# Side-chain edits in a minibinder against a Lachnospiraceae putative transcriptional regulator

The target is a putative transcriptional regulator from Lachnospiraceae.

Target sequence: MAAIQYAFAPEMTGDEIKTVRKMVNMTQQEFADFCNVSRKTVEHWESGKVNVTGPIVVLLRLVTEDTGIPKQYEVPPQTTPLRILYMYKKDLCTVIDVDDREETVKIKNYTDNNQFRAFGVITEPTYKDYQDFLEERCFPRTRDKMKIQLEALDLPFYDPMLIVEKTQGRMAEDFFWLDIKRKDRQDTNL

Starting binder: QESLIEELLDILENPKDYKEFLHDMRRLYRRVLETYGSMDPEERRELRRIFRQLRDAYYRLKRKQ

Predicted starting complex, target first:
Amino acid sequence: MAAIQYAFAPEMTGDEIKTVRKMVNMTQQEFADFCNVSRKTVEHWESGKVNVTGPIVVLLRLVTEDTGIPKQYEVPPQTTPLRILYMYKKDLCTVIDVDDREETVKIKNYTDNNQFRAFGVITEPTYKDYQDFLEERCFPRTRDKMKIQLEALDLPFYDPMLIVEKTQGRMAEDFFWLDIKRKDRQDTNL
Amino acid sequence: QESLIEELLDILENPKDYKEFLHDMRRLYRRVLETYGSMDPEERRELRRIFRQLRDAYYRLKRKQ
């Protein structure tokens, strides 16, 4: 008999997997997305033809202990004209949802490490906080760098949004960057 | 004698192609930087409103290119 090193049952039945899915209130497609597998894989698991083993079993047992985990990591659909994903390498740290016309900002953090959050300890940033954040991800407004940088970026003037759309907010000192998502639409009242 | 604000508004009213817009804006923006410190607060507020419109113009011209 192999020694027990961790208090996890090594397998799940199809019925146990379906129970976890129901506990987190997901369709099979939503559950597949969360588990990073195809819908067909979830259908196969729940068929019960073979017990499931491997890393997914550990994930699902941890989810059983804290059914709020999927919602913690969920990225909600974009409802504002502008969304900015504050990234560290490949990791999403903060989602920033912006409406420039209403001057509103809402965020969701995906890390407990304040050094990796776009606004640190601030969880309800103002629109001014957002404007300052954008400028912090740009080259400074010094006269010497202004002309050279604007020409290099093919920009008409200093505007933090125009700059970060060209640079993704990348700086030489760190690995943070901005993935900018604009909703495409035509306004017939222009 | 045209004011700087009047020249910027003229760019908004008489749209040019993308390359001409960039050329004109870089020339005028140099003058904005030189004179911004001597402007009163109301002129600075008006200038900021105009630059938001110029940013919108930039997006429109970039799409057409």

All structures and effects on binding described here come from computation and an interface score, not from experiment.

## The surface around target Phe157

Round 1 pairs Met25Glu with Arg55Lys. Binder Met25, in helix 2, packs against target Pro156 and Phe157. Binder Arg55, in helix 3, rests on target Asp159 and Leu162 and forms a salt bridge with Asp159. The pair is predicted to destabilize the complex severely, and no reliable pose emerges. A carboxylate on a nonpolar patch is probably costly, but the shorter lysine may also contribute.

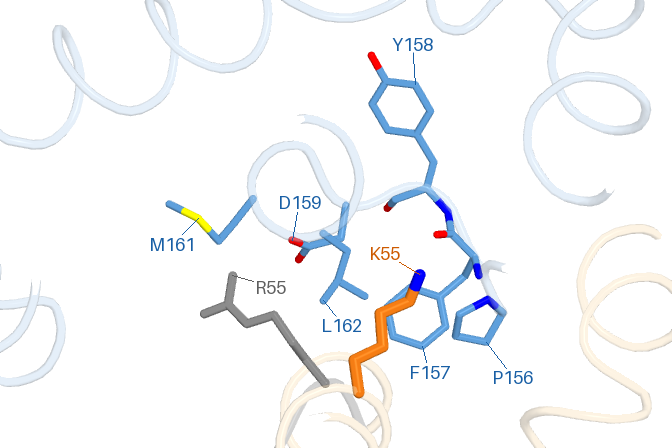
Arg55Lys, laid onto the earlier pose, appears near target Asp159, Met161 and Leu162, with the old side chain gray, the new one orange and target residues blue. Here and below, any dashes link polar atoms that lie close in one sampled model; only those that persist from model to model count as bonds in the text.

Round 2 makes Leu54Ile at a helix 3 residue that touches target Phe157. The variant is inferior by the score. Isoleucine still meets Phe157, so the contacts do not explain the loss, although its β-branching may suit the helix less well.

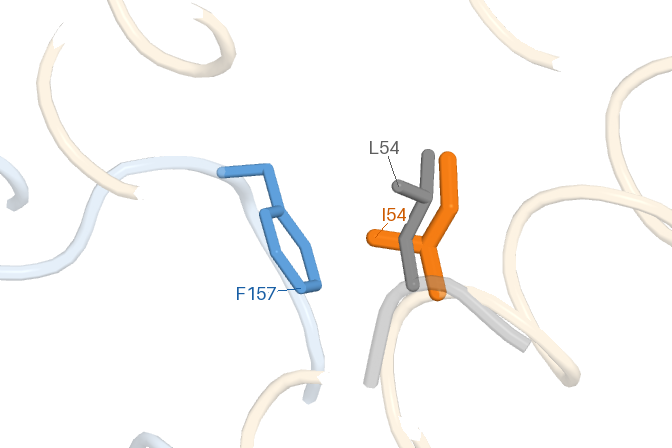
Leu54Ile is shown beside target Phe157.

Round 3 tests Tyr29Phe in helix 2, where the tyrosine lies against target Met146, Leu150, Phe157 and Tyr158. The score rates it far inferior, and the binder cannot be placed with confidence. Only a hydroxyl is removed, and it has no identified hydrogen bond to the target, so its bulk or polarity may be what matters.

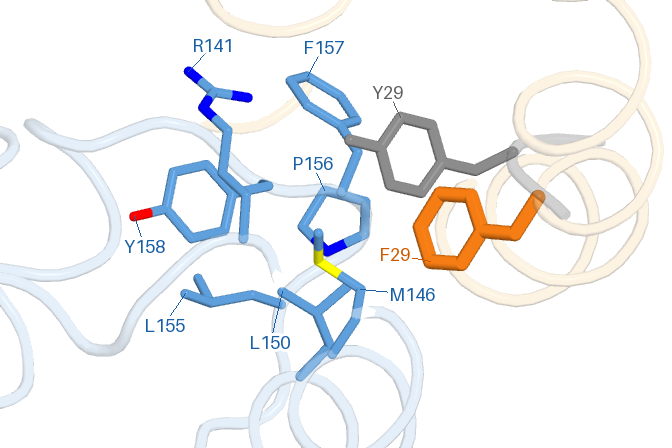
Tyr29Phe is overlaid on the earlier pose, near target Met146, Leu150, Phe157 and Tyr158.

In round 4, Phe51Trp enlarges a helix 3 ring that packs against target Phe157. The edit is predicted to destabilize the complex greatly. Tryptophan keeps that contact and hydrogen-bonds to target Asp159, while binder Arg26 gains a backbone hydrogen bond with target Pro156 and binder Tyr59 reaches target Arg185. However, binder Arg55 stops packing against Asp159, which suggests that the indole crowds a useful interaction.

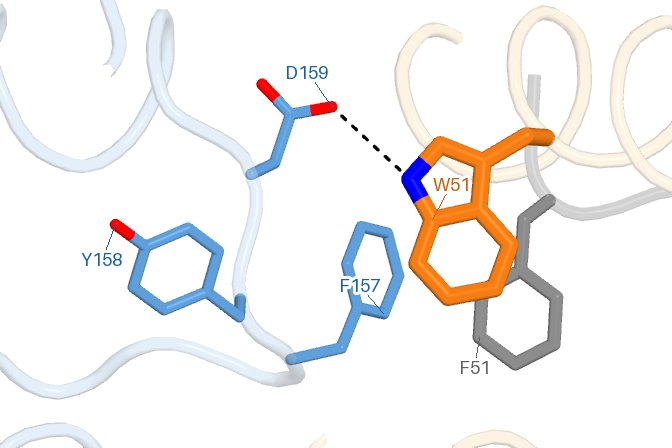
Phe51Trp is shown with target Phe157, Tyr158 and Asp159.

## Target Pro156 and the adjoining surface

Round 5 introduces Leu22Asn in helix 2, where the leucine covers target Pro156. By the score, the result is inferior. The binder shifts to another pose, and asparagine finds no lasting partner. It may be too short to offer the proline much surface.

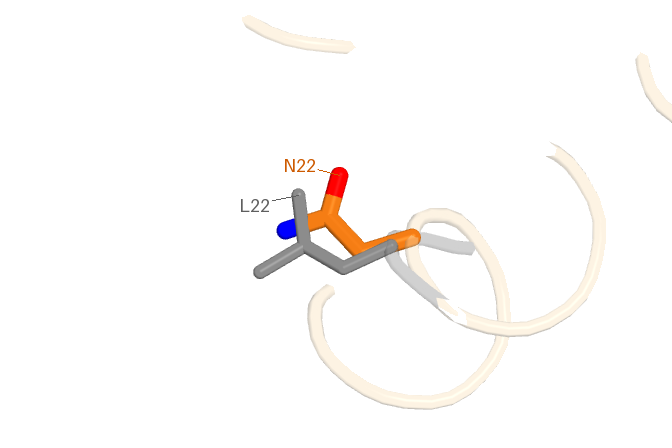
Leu22Asn is shown with the old binder laid onto the new pose and no target residue close enough to draw.

Round 6 applies Tyr58Thr to a helix 3 residue that spans target Pro156 and Leu162. This is predicted to destabilize the complex. The pose changes and threonine makes no persistent contact, probably because it cannot replace the broad face of the ring.

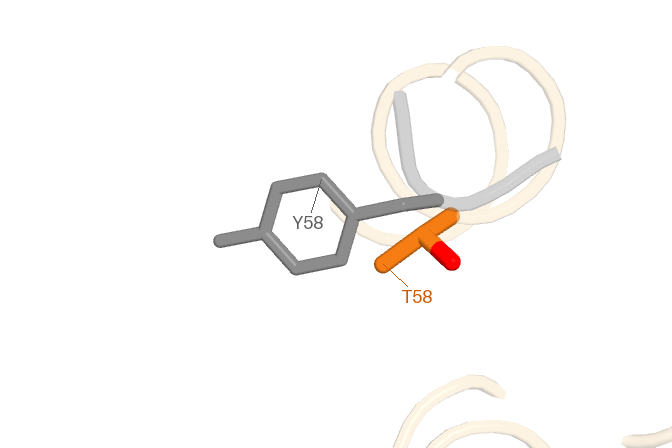
Tyr58Thr is shown with the old binder superposed on the new pose, without any target residue in drawing range.

Round 7 combines Ile11Leu, at a helix 1 position with no stable target contact, with Tyr29Phe, at the residue touching target Met146, Leu150, Phe157 and Tyr158. The combination is far inferior by the score and yields no dependable pose. Tyr29Phe behaves this way alone, so Ile11Leu offers no rescue, and its own effect is unknown.

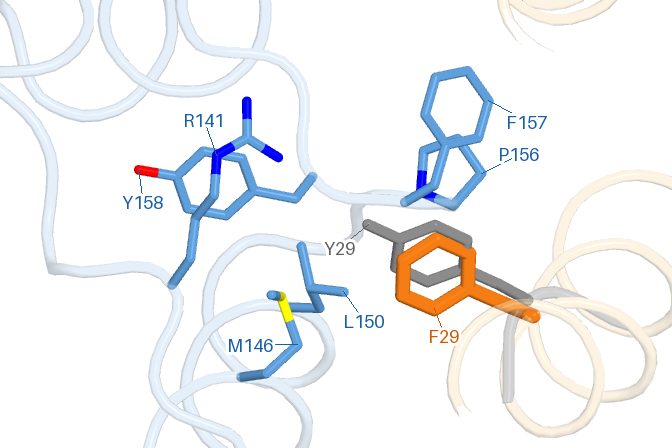
Tyr29Phe is superposed on the earlier pose, among target Met146, Leu150, Phe157 and Tyr158.

In round 8, Phe51Leu replaces the binder ring that rests on target Phe157. The score ranks the variant as inferior. In an altered pose, leucine only grazes target Asp154 and Pro156. Taken with the tryptophan result, this suggests that the site favors an aromatic ring of phenylalanine's size.

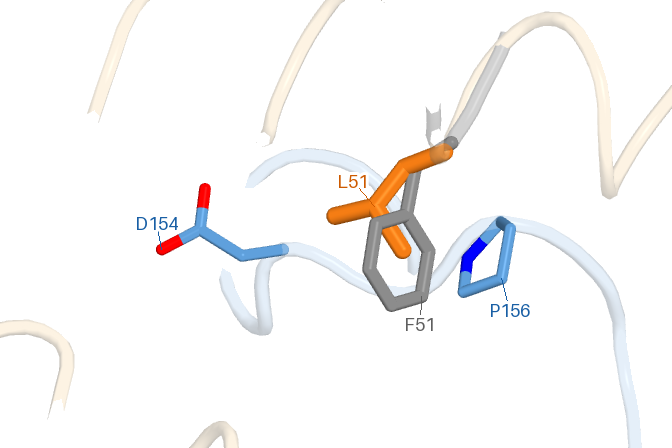
Phe51Leu is shown near target Asp154 and Pro156, with the old binder laid onto the new pose.

Round 9 tries Tyr29Leu, again at the binder residue facing target Met146, Leu150, Phe157 and Tyr158. A large destabilization of the complex is predicted, with no trustworthy pose. Like phenylalanine, leucine is smaller than tyrosine and wholly nonpolar, so hydrophobicity alone appears insufficient here.

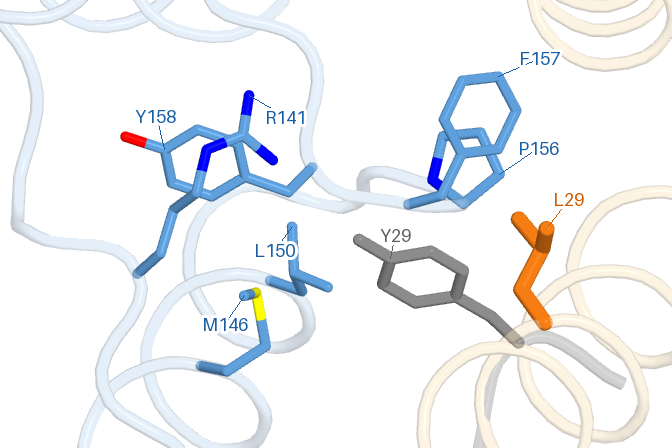
Tyr29Leu is placed on the earlier pose, near target Met146, Leu150, Phe157 and Tyr158.

Round 10 makes Phe21Trp at a helix 2 residue that packs against target Pro156. It is far inferior by the score, and the binder's placement becomes uncertain. The larger indole may not fit beside the target loop.

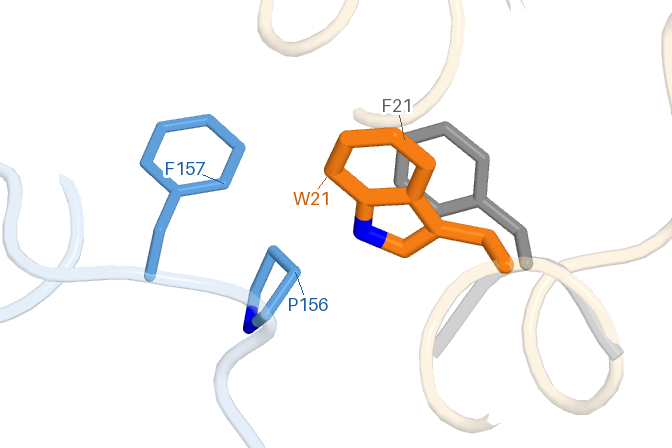
Phe21Trp is overlaid on the earlier pose beside target Pro156 and Phe157.

## Target Asp154 and the binder's periphery

In round 11, Tyr18Phe removes the hydroxyl from a helix 2 residue that hydrogen-bonds to target Asp154. The edit is predicted to stabilize the complex and enters the working design. Phenylalanine has no consistent target contact, while binder Tyr59 now packs against target Arg182. The lost bond may be worth little if water can replace it, but the contacts do not clearly explain the gain.

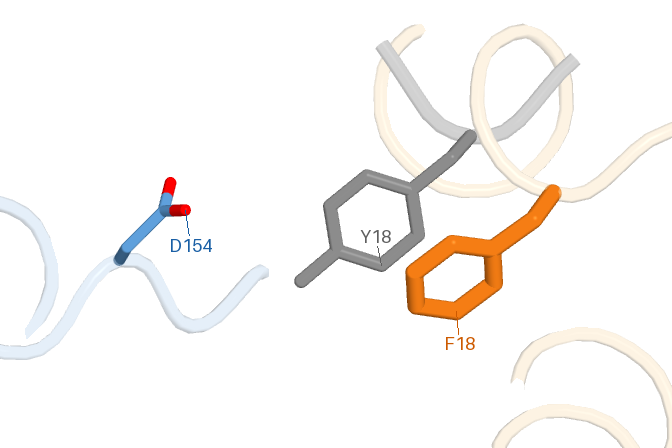
Tyr18Phe is shown next to target Asp154.

Round 12 tests Arg52Lys in helix 3, where the arginine has no sustained target contact. The variant is far inferior by the score and lacks a credible pose. Charge is conserved and no established contact is removed, so the cause is unclear. Arginine's longer reach toward nearby target Glu103 may matter.

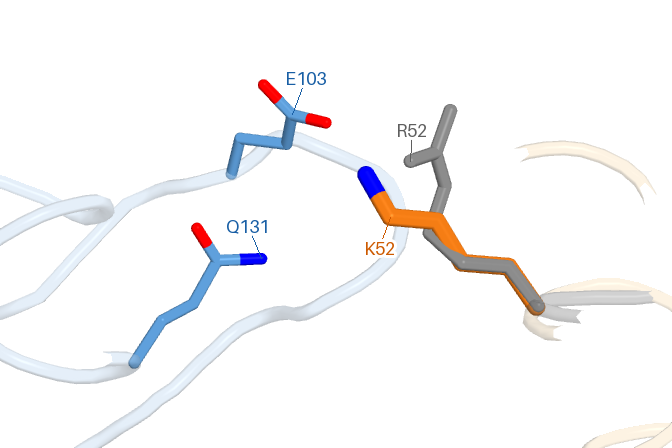
Arg52Lys is laid onto the earlier pose near target Glu103 and Gln131.

Round 13 joins Leu22Gln with Asp56Glu. Binder Leu22 packs against target Pro156, whereas binder Asp56, in helix 3, has no regular partner on the target. The pair is superior by the score, and both edits join the working design. Gln22 brushes target Asp154 and Pro156, Glu56 remains unengaged, and binder Phe21 gains contact with target Phe157. Glutamine may retain reach that asparagine lacks, and glutamate generally favors a helix more than aspartate, but neither edit can be credited alone.

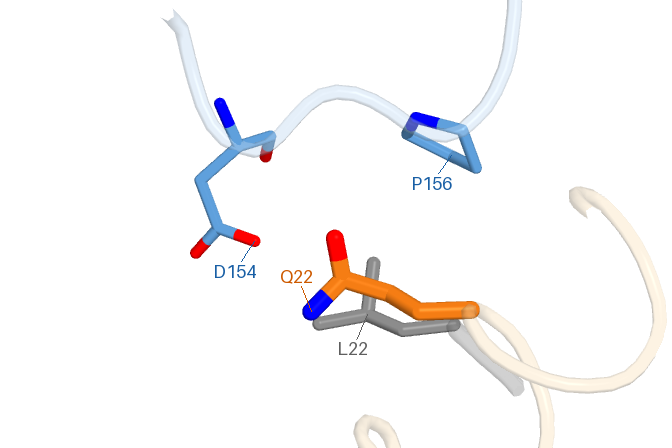
Leu22Gln is shown with target Asp154 and Pro156.

## The two flanks of target Phe157

Round 14 combines Phe51Ala with Arg55Asn. Binder Phe51 rests on target Phe157, and binder Arg55 supplies the salt bridge to target Asp159 and packing against Leu162. Together the edits are predicted to destabilize the complex sharply, leaving no convincing pose. Losing both a ring and a long cation probably strips helix 3 of important contacts, although their shares cannot be separated.

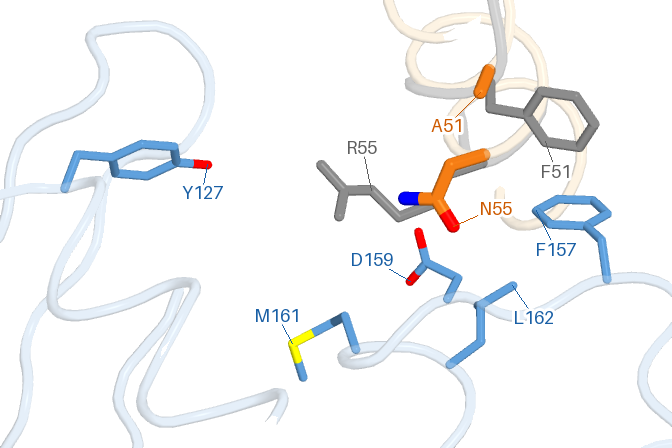
Phe51Ala and Arg55Asn are overlaid on the earlier pose, with target Tyr127, Phe157, Asp159, Met161 and Leu162.

Round 15 makes Tyr29Trp. In the working design, this tyrosine touches target Leu150, Phe157 and Tyr158. The edit is predicted to stabilize the complex and is kept. Tryptophan packs instead against target Met146 and Lys147. Binder Gln22 settles onto target Pro156 and binder Leu33 meets target Arg141, although binder Tyr58 loses contact with target Leu155 and binder Arg30 approaches the like-charged target Arg143. Since phenylalanine and leucine both fare badly, this site seems to prefer a large ring bearing a polar group.

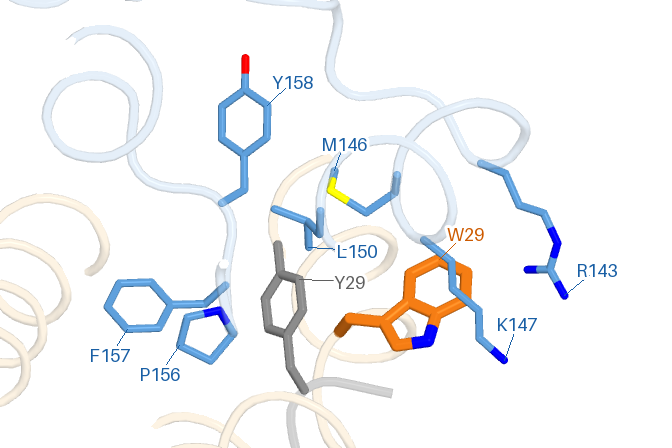
Tyr29Trp is shown among target Met146, Lys147, Leu150, Phe157 and Tyr158.

## The interface as a whole

The best design carries Tyr18Phe, Leu22Gln, Tyr29Trp and Asp56Glu. It is far superior to the start by the score, and its interface is predicted with confidence.

Final binder: QESLIEELLDILENPKDFKEFQHDMRRLWRRVLETYGSMDPEERRELRRIFRQLREAYYRLKRKQ

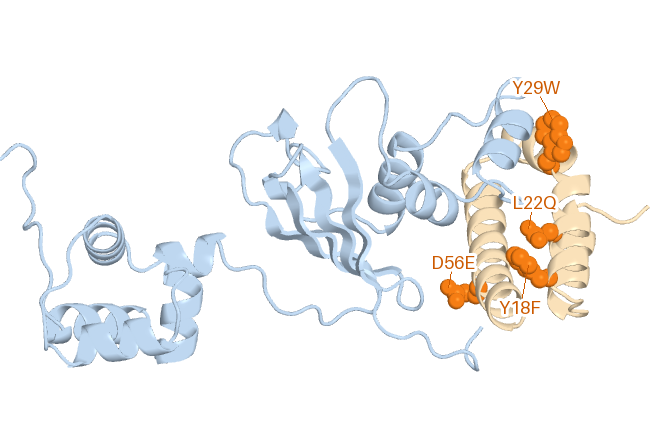
The final complex shows the target in pale blue and the binder in pale orange, with side chains that differ from the start as orange spheres.

The predictions favor close nonpolar packing around target Pro156 and Phe157, supplied by binder Phe21, Met25, Phe51, Leu54 and Tyr58. Phenylalanine outperforms the alternatives tried at 21 and 51, as do leucine at 54 and tyrosine at 58. Position 29 does best with tryptophan against target Met146 and Lys147. Position 18 needs no hydroxyl, and 22 accepts glutamine, at least alongside Glu56.

Around this core, the model favors long, complementary charges. Binder Arg26 pairs with target Asp154, Arg52 with Glu103, and Arg55 with Asp100 and Asp159. Binder Glu56 pairs with target Arg185, while binder Tyr59 hydrogen-bonds to target Glu165 and Arg182. Of these, only Arg52 is tested by a single edit.

The predictions argue against tryptophan at binder positions 21 and 51, smaller side chains at 29, 51 and 58, asparagine at 22, isoleucine at 54 and lysine at 52. Glutamate at 25 and shorter residues at 55 are also suspect, although they appear only in paired edits.